# An antibody Fv against leucyl/phenylalanyl-tRNA–protein transferase

The starting design was an antibody Fv modelled against leucyl/phenylalanyl-tRNA–protein transferase (aat) from Deinococcus radiodurans, which it met mainly through its heavy-chain loops.

Target: MLAHMPAARTFLQHPDPLTREIAEGYAGGSFLMDNGDGLRWYGVPGRALVPLTEDAGLHVARRMRRELKHFRPSVDLAFDEVIAGCRGHLPGSPERDGEWISDELVEIYQHLHTTGLAHSFEVWQGDELAGGVLGLALGGAFIAESKFHRLTNGSKAALIHLAEHLDRQGFALLDAQIQNPHLATLGVYEVTDKEYRRLLRRALALDVEL

Starting design: VH: QVQLQESGPGLVKPSQTLSLTCSFSGFSLSTEGVYVGWIRQPSGKGLEWLAYIYWDDDKSYNPSLKSRLTISKDTSKNQVSLKITSVTAADTAVYFCARDLEYDFRGWYKFDYWGQGTLVTVSS VL: DIQMTQSTSSLSASVGDRVTITCRASQGISNYLSWYQQKPGKAVKLLIYKASTLQSGVPSRFSGSGSGTDYTLTISSLQQEDFATYFCQQYYNYPWTFGQGTKLEIK

Predicted complex (target, then binder):
């Protein structure tokens, strides 16, 4: 058994200045976007959280539960492809309106992947990448930055498999930032910014790995 | 090209069930992220959303009307249907269907295509 | 729910005028706002999304601006076909809500 620092403290005290800066922004409850006017830190008054289990409120329809068996999950096997999918640049992925992942942000995610903060979660059908989630793992919090699909239900399957994986690994928080009507049907709920920061602080104290 | 068209009965008597159909072309409701919504506009009033149905058959209903609304789809026919039970004069409105796409946690959602609307009058 | 308020219910103007229509949200919506044009008997037309992005096929005389809670639709030189009702919609948080509309009438 190796003695090591809690994962969040590892990044908040990381020798790489960029990793430290990004970790500090997310630990403070902000998230990074480029909406055509450069990189900026964003916050929302109501933060969208994904329940990790059906008992906690995640809604998985019976048909979707059967379909999940056809999607095989993985971690960090196709990071660059997941980024490309999230930008609509992967063959078979829908084109994206209002792209917020700029070339600069891609370079940041790639860098954060080399330092262990940024990750990809993939789902496969056979040898085909069906969908995925790009995100940051900071202590017991996973900040889901973007998702995509190549095959029908690949994005939804990736999110549900991710929630189940995070639960198994002992994570406390799956953060989707901004609520929308479809996320609400899956049991995604909002908390106030104050409550989010409280939940985040507790999640950051956990020593878990993706 | 994307097109949507509503069809409905025109005139409905109070207490009956109003049935509406949205027929569309240029997209499929089997494509992940696609959804169709019903929105109505009473004469001289603002727009009121009624229900959405998603590619995965999940549904959202306006809470103030939920007990009277049923939305469904037939993906093979490119149709979405809405039923409103126990109608009253307050249900007199122009009814629209509209499409949107949802792909991401931080996407830019908009209803980019709408039908022309169909007037439904509830009158004895 | 986030309330969208268009303080002016109708506005009179002449062809060639510069017209602005305003929309206020009850809380910040981070530019998650669309503008629509409605004419009787016609499909509703999306003009602007993301507060300022012009939808494909919409004339360049239409523009959008604003941030936070305060947003504007501007028509730089009013044309005869622009007499219609204009409304905003936020899509920042569910449920998505609409302004009550501003009717643009000939003076």
């Amino acid at each position: 058994m190796l003695a090591h620092m809690p994962a969040a403290r590892t990044f908040l005290q990381h020798p790489d200045p960029l990793t430290r800066e990004i970790a500090e922004g997310y630990a403070g409850g902000s998230f990074l976007m480029d909406n055509g006017d450069g990189l900026r830190w964003y916050g929302v008054p109501g933060r969208a959280l994904v329940p990790l289990t059906e008992d906690a409120g995640l809604h998985v329809a019976r048909r979707m539960r059967r379909e999940l068996k056809h999607f095989r999950p993985s971690v960090d096997l196709a990071f660059d492809e997941v980024i490309a999918g999230c930008r609509g640049h992967l063959p078979g992925s829908p084109e994206r309106d209002g792209e917020w992942i700029s070339d600069e942000l891609v370079e940041i995610y790639q860098h954060l992947h080399t330092t262990g903060l940024a990750h990809s979660f993939e789902v496969w059908q056979g040898d085909e990448l069906a969908g995925g989630v790009l995100g940051l793992a900071l202590g017991g919090a996973f900040i889901a930055e973007s998702k995509f699909h190549r095959l029908t239900n690949g994005s939804k399957a990736a999110l549900i498999h991710l929630a189940e994986h995070l639960d198994r690994q002992g994570f406390a928080l799956l953060d989707a930032q901004i609520q929308n009507p479809h996320l609400a049907t899956l049991g995604v709920y909002e908390v106030t910014d104050k409550e989010y920061r409280r939940l985040l602080r507790r999640a950051l104290a956990l020593d878990v790995e993706l | 090209q994307v097109q949507l068209q509503e069809s409905g009965p025109g005139l409905v008597k109070p207490s009956q069930t109003l049935s509406l159909t949205c027929s569309f072309s240029g997209f499929s409701l089997s494509t992940e992220g696609v959804y169709v919504g019903w929105i109505r506009q009473p004469s001289g009033k603002g727009l009121e959303w009624l229900a959405y149905i998603y590619w995965d058959d999940d549904k959202s209903y306006n809470p103030s009307l939920k007990s009277r609304l049923t939305i469904s789809k037939d993906t093979s026919k490119n149709q979405v249907s809405l039923k409103i039970t126990s109608v009253t004069a307050a249900d007199t409105a122009v009814y629209f269907c509209a499409r949107d796409l949802e792909y991401d946690f931080r996407g830019w959602y908009k209803f980019d295509y709408w039908g022309q609307g169909t007037l439904v009058t509830v009158s004895s | 729910d986030i309330q969208m308020t268009q303080s002016t219910s109708s506005l009179s103007a002449s062809v060639g005028d510069r017209v602005t229509i305003t929309c206020r949200a009850s809380q910040g919506i981070s530019n998650y706002l669309s503008w629509y044009q409605q004419k009787p008997g016609k499909a509703v037309k999306l003009l602007i999304y993301k507060a300022s992005t012009l939808q494909s096929g919409v004339p360049s005389r239409f523009s959008g601006s604003g941030s936070g809670t305060d947003y504007t639709l501007t028509i730089s030189s009013l044309q005869q076909e622009d007499f219609a009702t204009y409304f905003c919609q936020q899509y920042y948080n569910y449920p998505w809500t609409f302004g009550q509309g501003t009717k643009l009438e000939i003076k």

H: and L: mark the binder's heavy and light chains, and residues without a prefix belong to the target. Numbering runs sequentially along each chain.

In CDR-H3, H:D104 paired with target R96, H:F105 lay in a pocket including A144, L159 and A176, and H:R106 paired with E145. H:E32 hydrogen-bonded to the backbone from N153 to K156, while H:D56 and H:D58 formed salt bridges with K156. Aromatic residues from both chains surrounded P181.

All structures here were computed, and every effect on binding reflects a prediction model's scoring of the interface rather than a measurement.

## Trial 1: H:109

Swapping Y to T at position H:109 left the score about level with the start. The tyrosine had rested against target N180 and hydrogen-bonded to it, whereas the shorter threonine made no lasting contact. That contact therefore seemed dispensable. The starting design remained the running best.

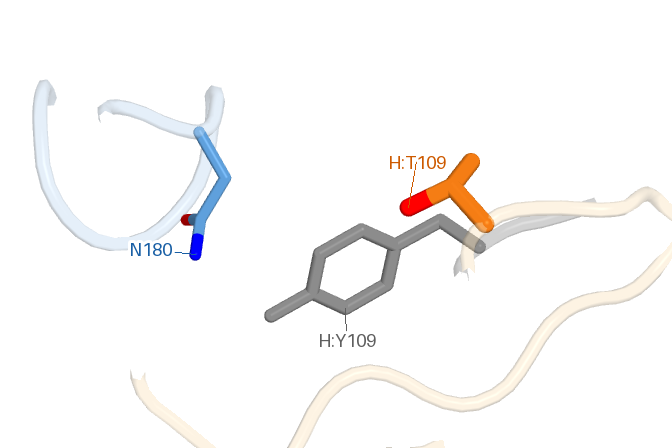
Y to T at position H:109 beside target N180, with the old side chain gray, the new one orange and the target blue. Each close-up shows one of several predicted models, with close polar atoms joined by dashes; the description keeps to bonds found in a majority of the models.

## Trial 2: H:103 and H:104

Y to W at position H:103 and D to W at H:104 were together inferior by the score and were dropped. Residue H:103 moved from target R96 to D97 and G98. H:W104 lay against K147, H182, L183 and L186, but gave up the aspartate's salt bridge to R96 and its hydrogen bonds to W100, S146 and the K147 backbone. Added bulk probably could not replace that polar network.

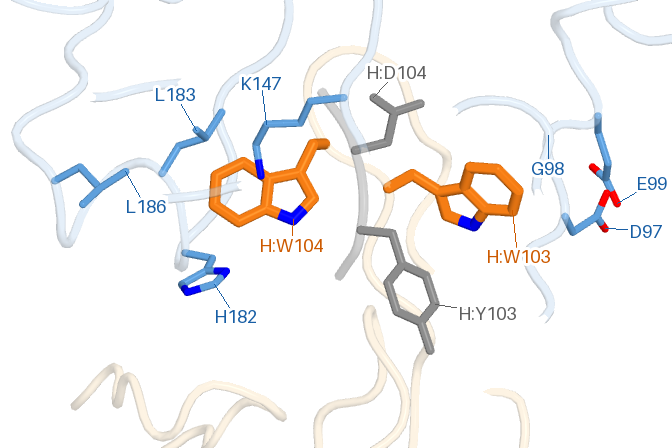
Y to W at H:103 and D to W at H:104, with target D97, G98, K147, H182 and L183.

## Trial 3: H:35, L:53 and L:93

This trial combined Y to G at position H:35, T to K at L:53 and N to K at L:93. It was superior by the score and became the running best.

Neither residue at H:35 held a steady target contact. L:K53 only grazed target N35 and G36, and L:K93 merely brushed E190, to which the asparagine had hydrogen-bonded. Nearby, L:K50 gained a hydrogen bond to N35. Lysine may suit the acidic E190, but the contacts did not clearly explain the gain.

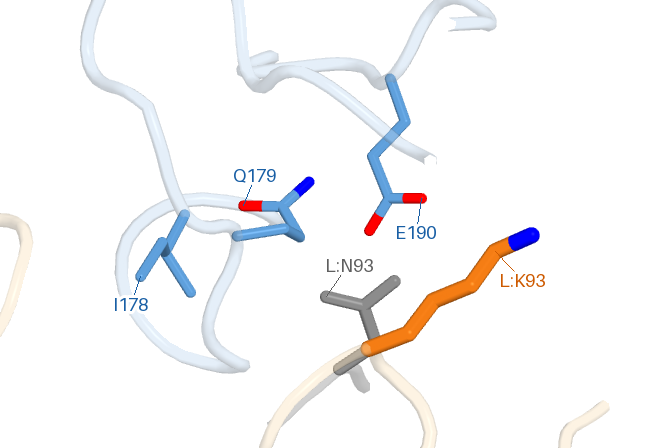
N to K at L:93, with target I178, Q179 and E190.

## Trial 4: H:52, H:105 and H:108

With Y to M at position H:52, F to W at H:105 and W to Y at H:108, the design was far inferior by the score, and the running best stood. Methionine lost most of the tyrosine's contact with target P181. H:W105 still occupied the pocket and added a hydrogen bond to the A144 backbone, while H:Y108 lost one to the D97 backbone. Losing the ring against proline or crowding the pocket could have been responsible.

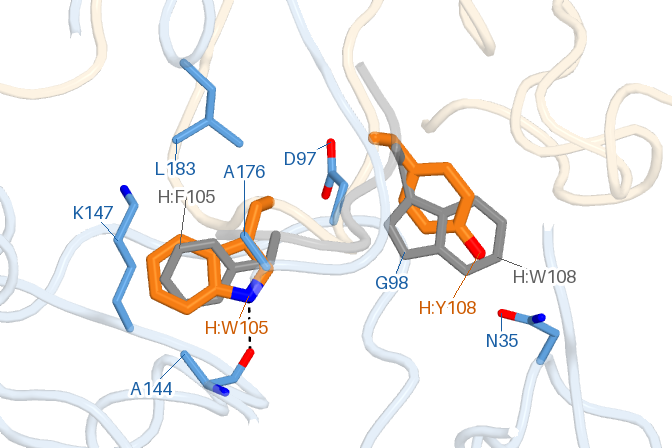
F to W at H:105 and W to Y at H:108, with target D97, G98, A144, A176 and L183.

## Trial 5: H:58, H:109, H:110 and L:30

The swaps were D to E at position H:58, Y to P at H:109, K to E at H:110 and S to T at L:30. The result was far superior by the score, and all were carried forward.

The longer H:E58 kept the salt bridge to target K156 and hydrogen-bonded to H59 in place of T185. L:T30 settled against Y42. H:P109 gave up contact with N180, and H:E110 lost a faint touch on D97, so any benefit from those two was probably indirect, perhaps through loop shape.

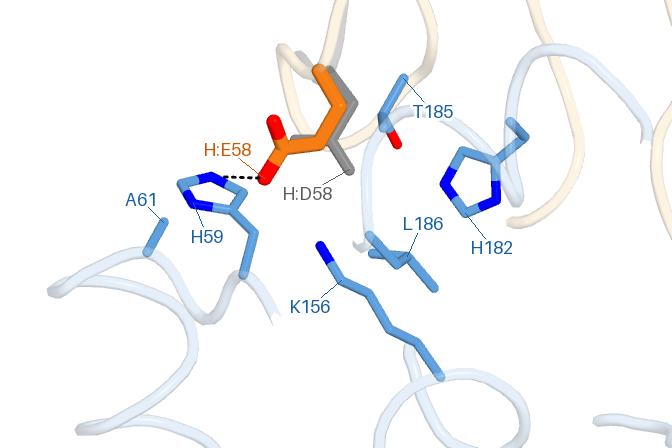
D to E at H:58, with target H59, K156 and T185.

## Trial 6: H:55, L:32, L:53 and L:92

W to V at position H:55, Y to M at L:32, K to I at L:53 and Y to I at L:92 proved far inferior by the score and were discarded. Valine lost the tryptophan's hydrogen bond to target N153 and its packing against K156 and H182. L:M32 and L:I92 both lost I178, and the latter also lost a hydrogen bond to the G43 backbone. L:I53 left G98 and only skimmed N35. These aromatics had supplied both broad surfaces and polar groups, which likely made their joint removal costly.

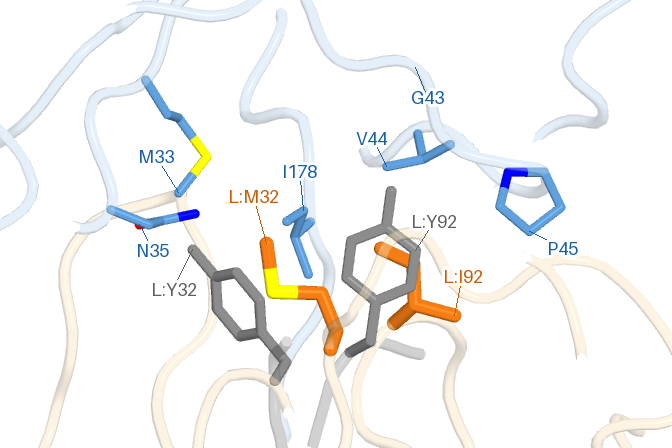
Y to I at L:92 and Y to M at L:32, with target M33, G43, V44, P45 and I178.

## Trial 7: H:58, H:60 and L:30

E to D at position H:58, S to R at H:60 and T to S at L:30 gave a design far inferior by the score, which was not kept. H:D58 traded the hydrogen bond with target H59 for one with T185, and L:S30 still touched Y42. H:R60 spread over P181, A184 and T185, where serine had made little contact, while H:W55 and H:D56 stopped packing against K156. The large cation may have disturbed this acidic loop.

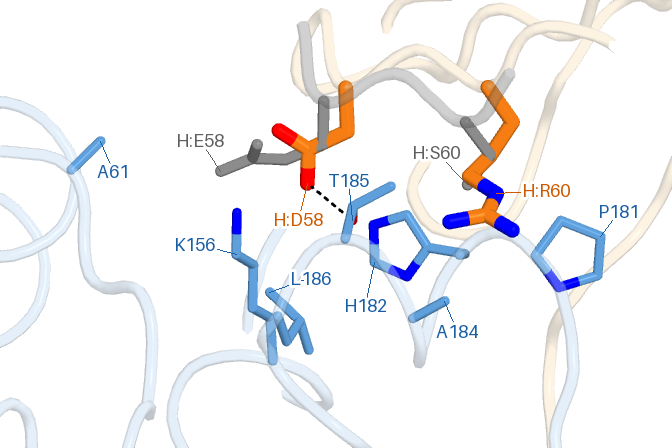
E to D at H:58 and S to R at H:60, with target K156, P181, A184 and T185.

## Trial 8: H:32, H:52, H:103 and L:55

Here E to F at position H:32 came with Y to M at H:52, Y to V at H:103 and Q to H at L:55. By the score, the set was far inferior, and it was dropped.

The binder shifted on the target. H:F32 lay against F148 and H149, but its ring could not replace the glutamate's hydrogen bonds to the N153–K156 backbone. H:M52 lost P181, H:V103 moved from P94 and H149 to N180 and H182, and L:H55 lost a marginal contact with D97. Removing the backbone anchor plausibly contributed to the shift.

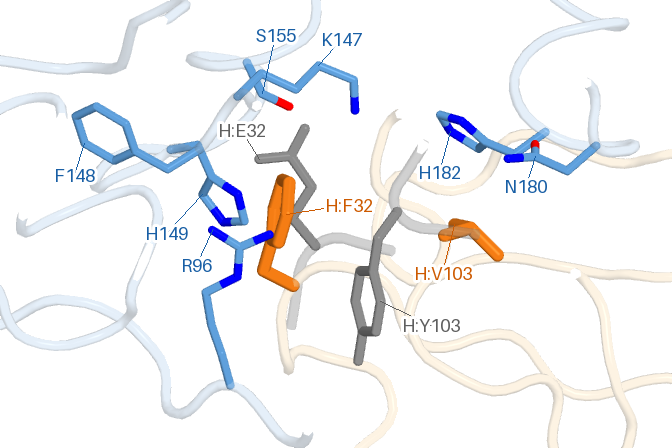
E to F at H:32 and Y to V at H:103, with the old binder laid onto the new pose near target F148, H149, S155, N180 and H182.

## Trial 9: H:58, L:30, L:94 and L:96

E to D at position H:58, T to S at L:30, Y to W at L:94 and W to R at L:96 were slightly superior by the score, making a new running best.

H:D58 again exchanged target H59 for T185 as its hydrogen-bond partner, and L:S30 kept Y42. L:W94 stayed against Q179 and P181, and its backbone gained a hydrogen bond to E190. L:R96 only brushed N180 and P181, where tryptophan had packed. The two reversions had also appeared in trial 7, suggesting that H:R60 hurt there or that the CDR-L3 swaps compensated here.

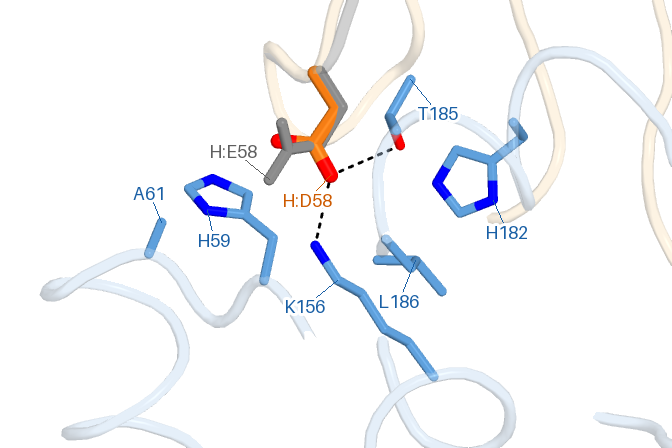
E to D at H:58, with target H59, K156 and T185.

## Trial 10: H:104

On its own, D to S at position H:104 was inferior by the score, so aspartate stayed. Serine lost the salt bridge to target R96 and the hydrogen bonds to W100, S146 and K147, making only a bond from its backbone to N180. Together with trial 2, this suggested that the site favored a carboxylate over either a small or a bulky neutral group.

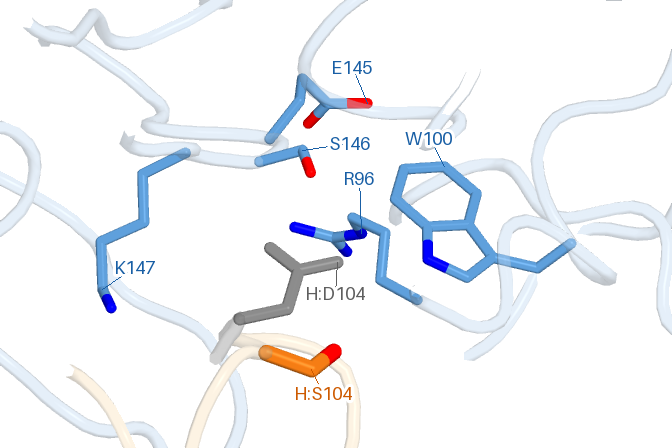
D to S at H:104, with target R96, W100, S146 and K147.

## Trial 11: H:58

The single swap of D to E at position H:58 was superior by the score and entered the running best. Glutamate retained the salt bridge to target K156 and the packing against T185, while its hydrogen bond moved from T185 to H59. No other contact changed, so the extra methylene probably helped by letting the acid reach H59.

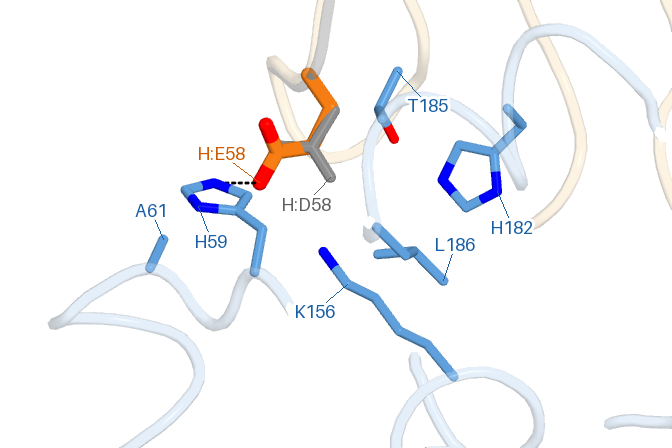
D to E at H:58, with target H59, K156, H182 and T185.

## Trial 12: H:103, H:105 and L:91

Y to Q at position H:103, F to E at H:105 and Y to V at L:91 came out far inferior by the score and were set aside. H:E105 abandoned the largely hydrophobic pocket for target R96, W100 and S146, taking over hydrogen bonds from H:D104. H:Q103 lost P94, and L:V91 lost a slight contact with I178. The likeliest explanation was that a charge suited the pocket poorly and rearranged the loop.

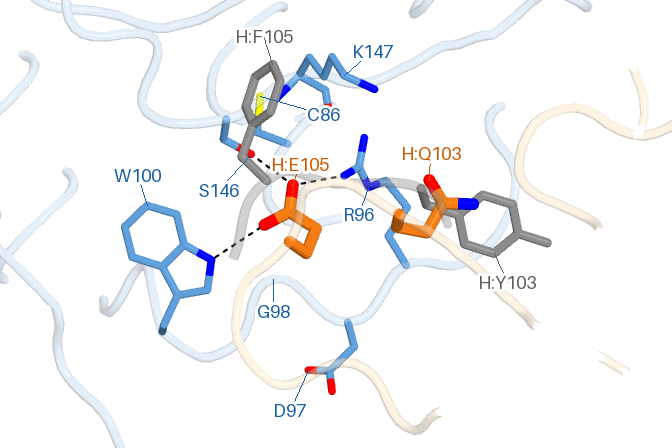
F to E at H:105 and Y to Q at H:103, with the old binder laid onto the new pose near target R96, W100, S146 and K147.

## Trial 13: H:100, H:110 and L:96

Combining D to Y at position H:100, E to D at H:110 and R to Y at L:96 was slightly inferior by the score, leaving the running best unchanged. Both tyrosines turned glancing contacts into packing against target P181, with H:Y100 hydrogen-bonding to N180 and L:Y96 to the Q179 backbone. Residue H:110 stayed off the target. However, H:E58 lost its salt bridge to K156, which may have outweighed the additions.

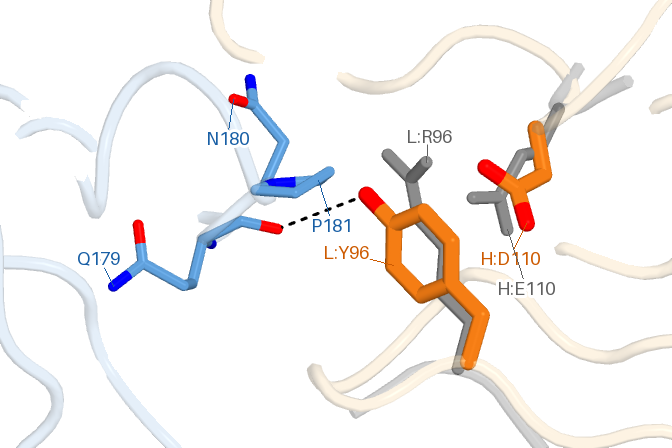
R to Y at L:96 and E to D at H:110, with target Q179, N180 and P181.

## Trial 14: H:110, L:50 and L:96

E to D at position H:110, K to R at L:50 and R to Y at L:96 roughly tied the running best by the score and were not adopted. H:D110 made no steady contact, and L:R50 engaged target N35 as lysine had. L:Y96 again bonded to Q179 and lay against N180 and P181, while H:R106 lost packing against E145 and Q177. Gains and losses may have cancelled.

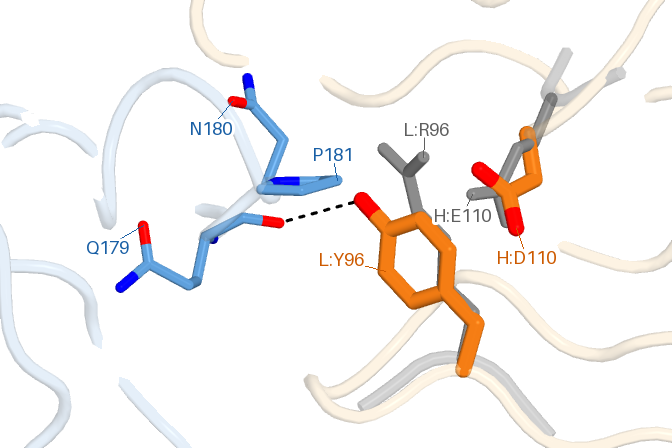
R to Y at L:96 and E to D at H:110, shown with target Q179 through P181.

## The final design

The overall best came from trial 11. It was far superior to the start by the score, and its interface was predicted with confidence.

Final design: VH: QVQLQESGPGLVKPSQTLSLTCSFSGFSLSTEGVGVGWIRQPSGKGLEWLAYIYWDDEKSYNPSLKSRLTISKDTSKNQVSLKITSVTAADTAVYFCARDLEYDFRGWPEFDYWGQGTLVTVSS VL: DIQMTQSTSSLSASVGDRVTITCRASQGISNYLSWYQQKPGKAVKLLIYKASKLQSGVPSRFSGSGSGTDYTLTISSLQQEDFATYFCQQYYKWPRTFGQGTKLEIK

It differed from the start in carrying H:G35, H:E58, H:P109, H:E110, L:K53, L:K93, L:W94 and L:R96.

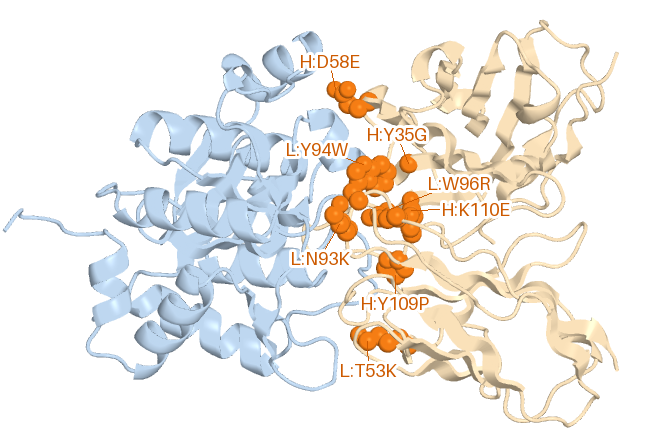
The final complex, with the target pale blue, the binder pale orange and side chains that differ from the start as orange spheres.

## What this target wants from a binder

The predictions most clearly favored well-placed acids, each tested alone: aspartate at H:104 for target R96, W100 and S146, and glutamate at H:58 to span K156 and H59.

Grouped swaps gave less direct support for glutamate at H:32 against the N153–K156 backbone, phenylalanine in the pocket at H:105, and aromatics at H:52, H:55, L:32 and L:92 against P181, H182 and I178. H:D56 and H:R106 supplied salt bridges to K156 and E145 but were never varied. Positions H:109 and L:96 appeared more tolerant.

The predictions disfavored neutral replacements at H:104, along with combinations that stripped those aromatics, enlarged or charged H:105, or put arginine at H:60. Extra contacts around P181 did not reliably improve predicted binding.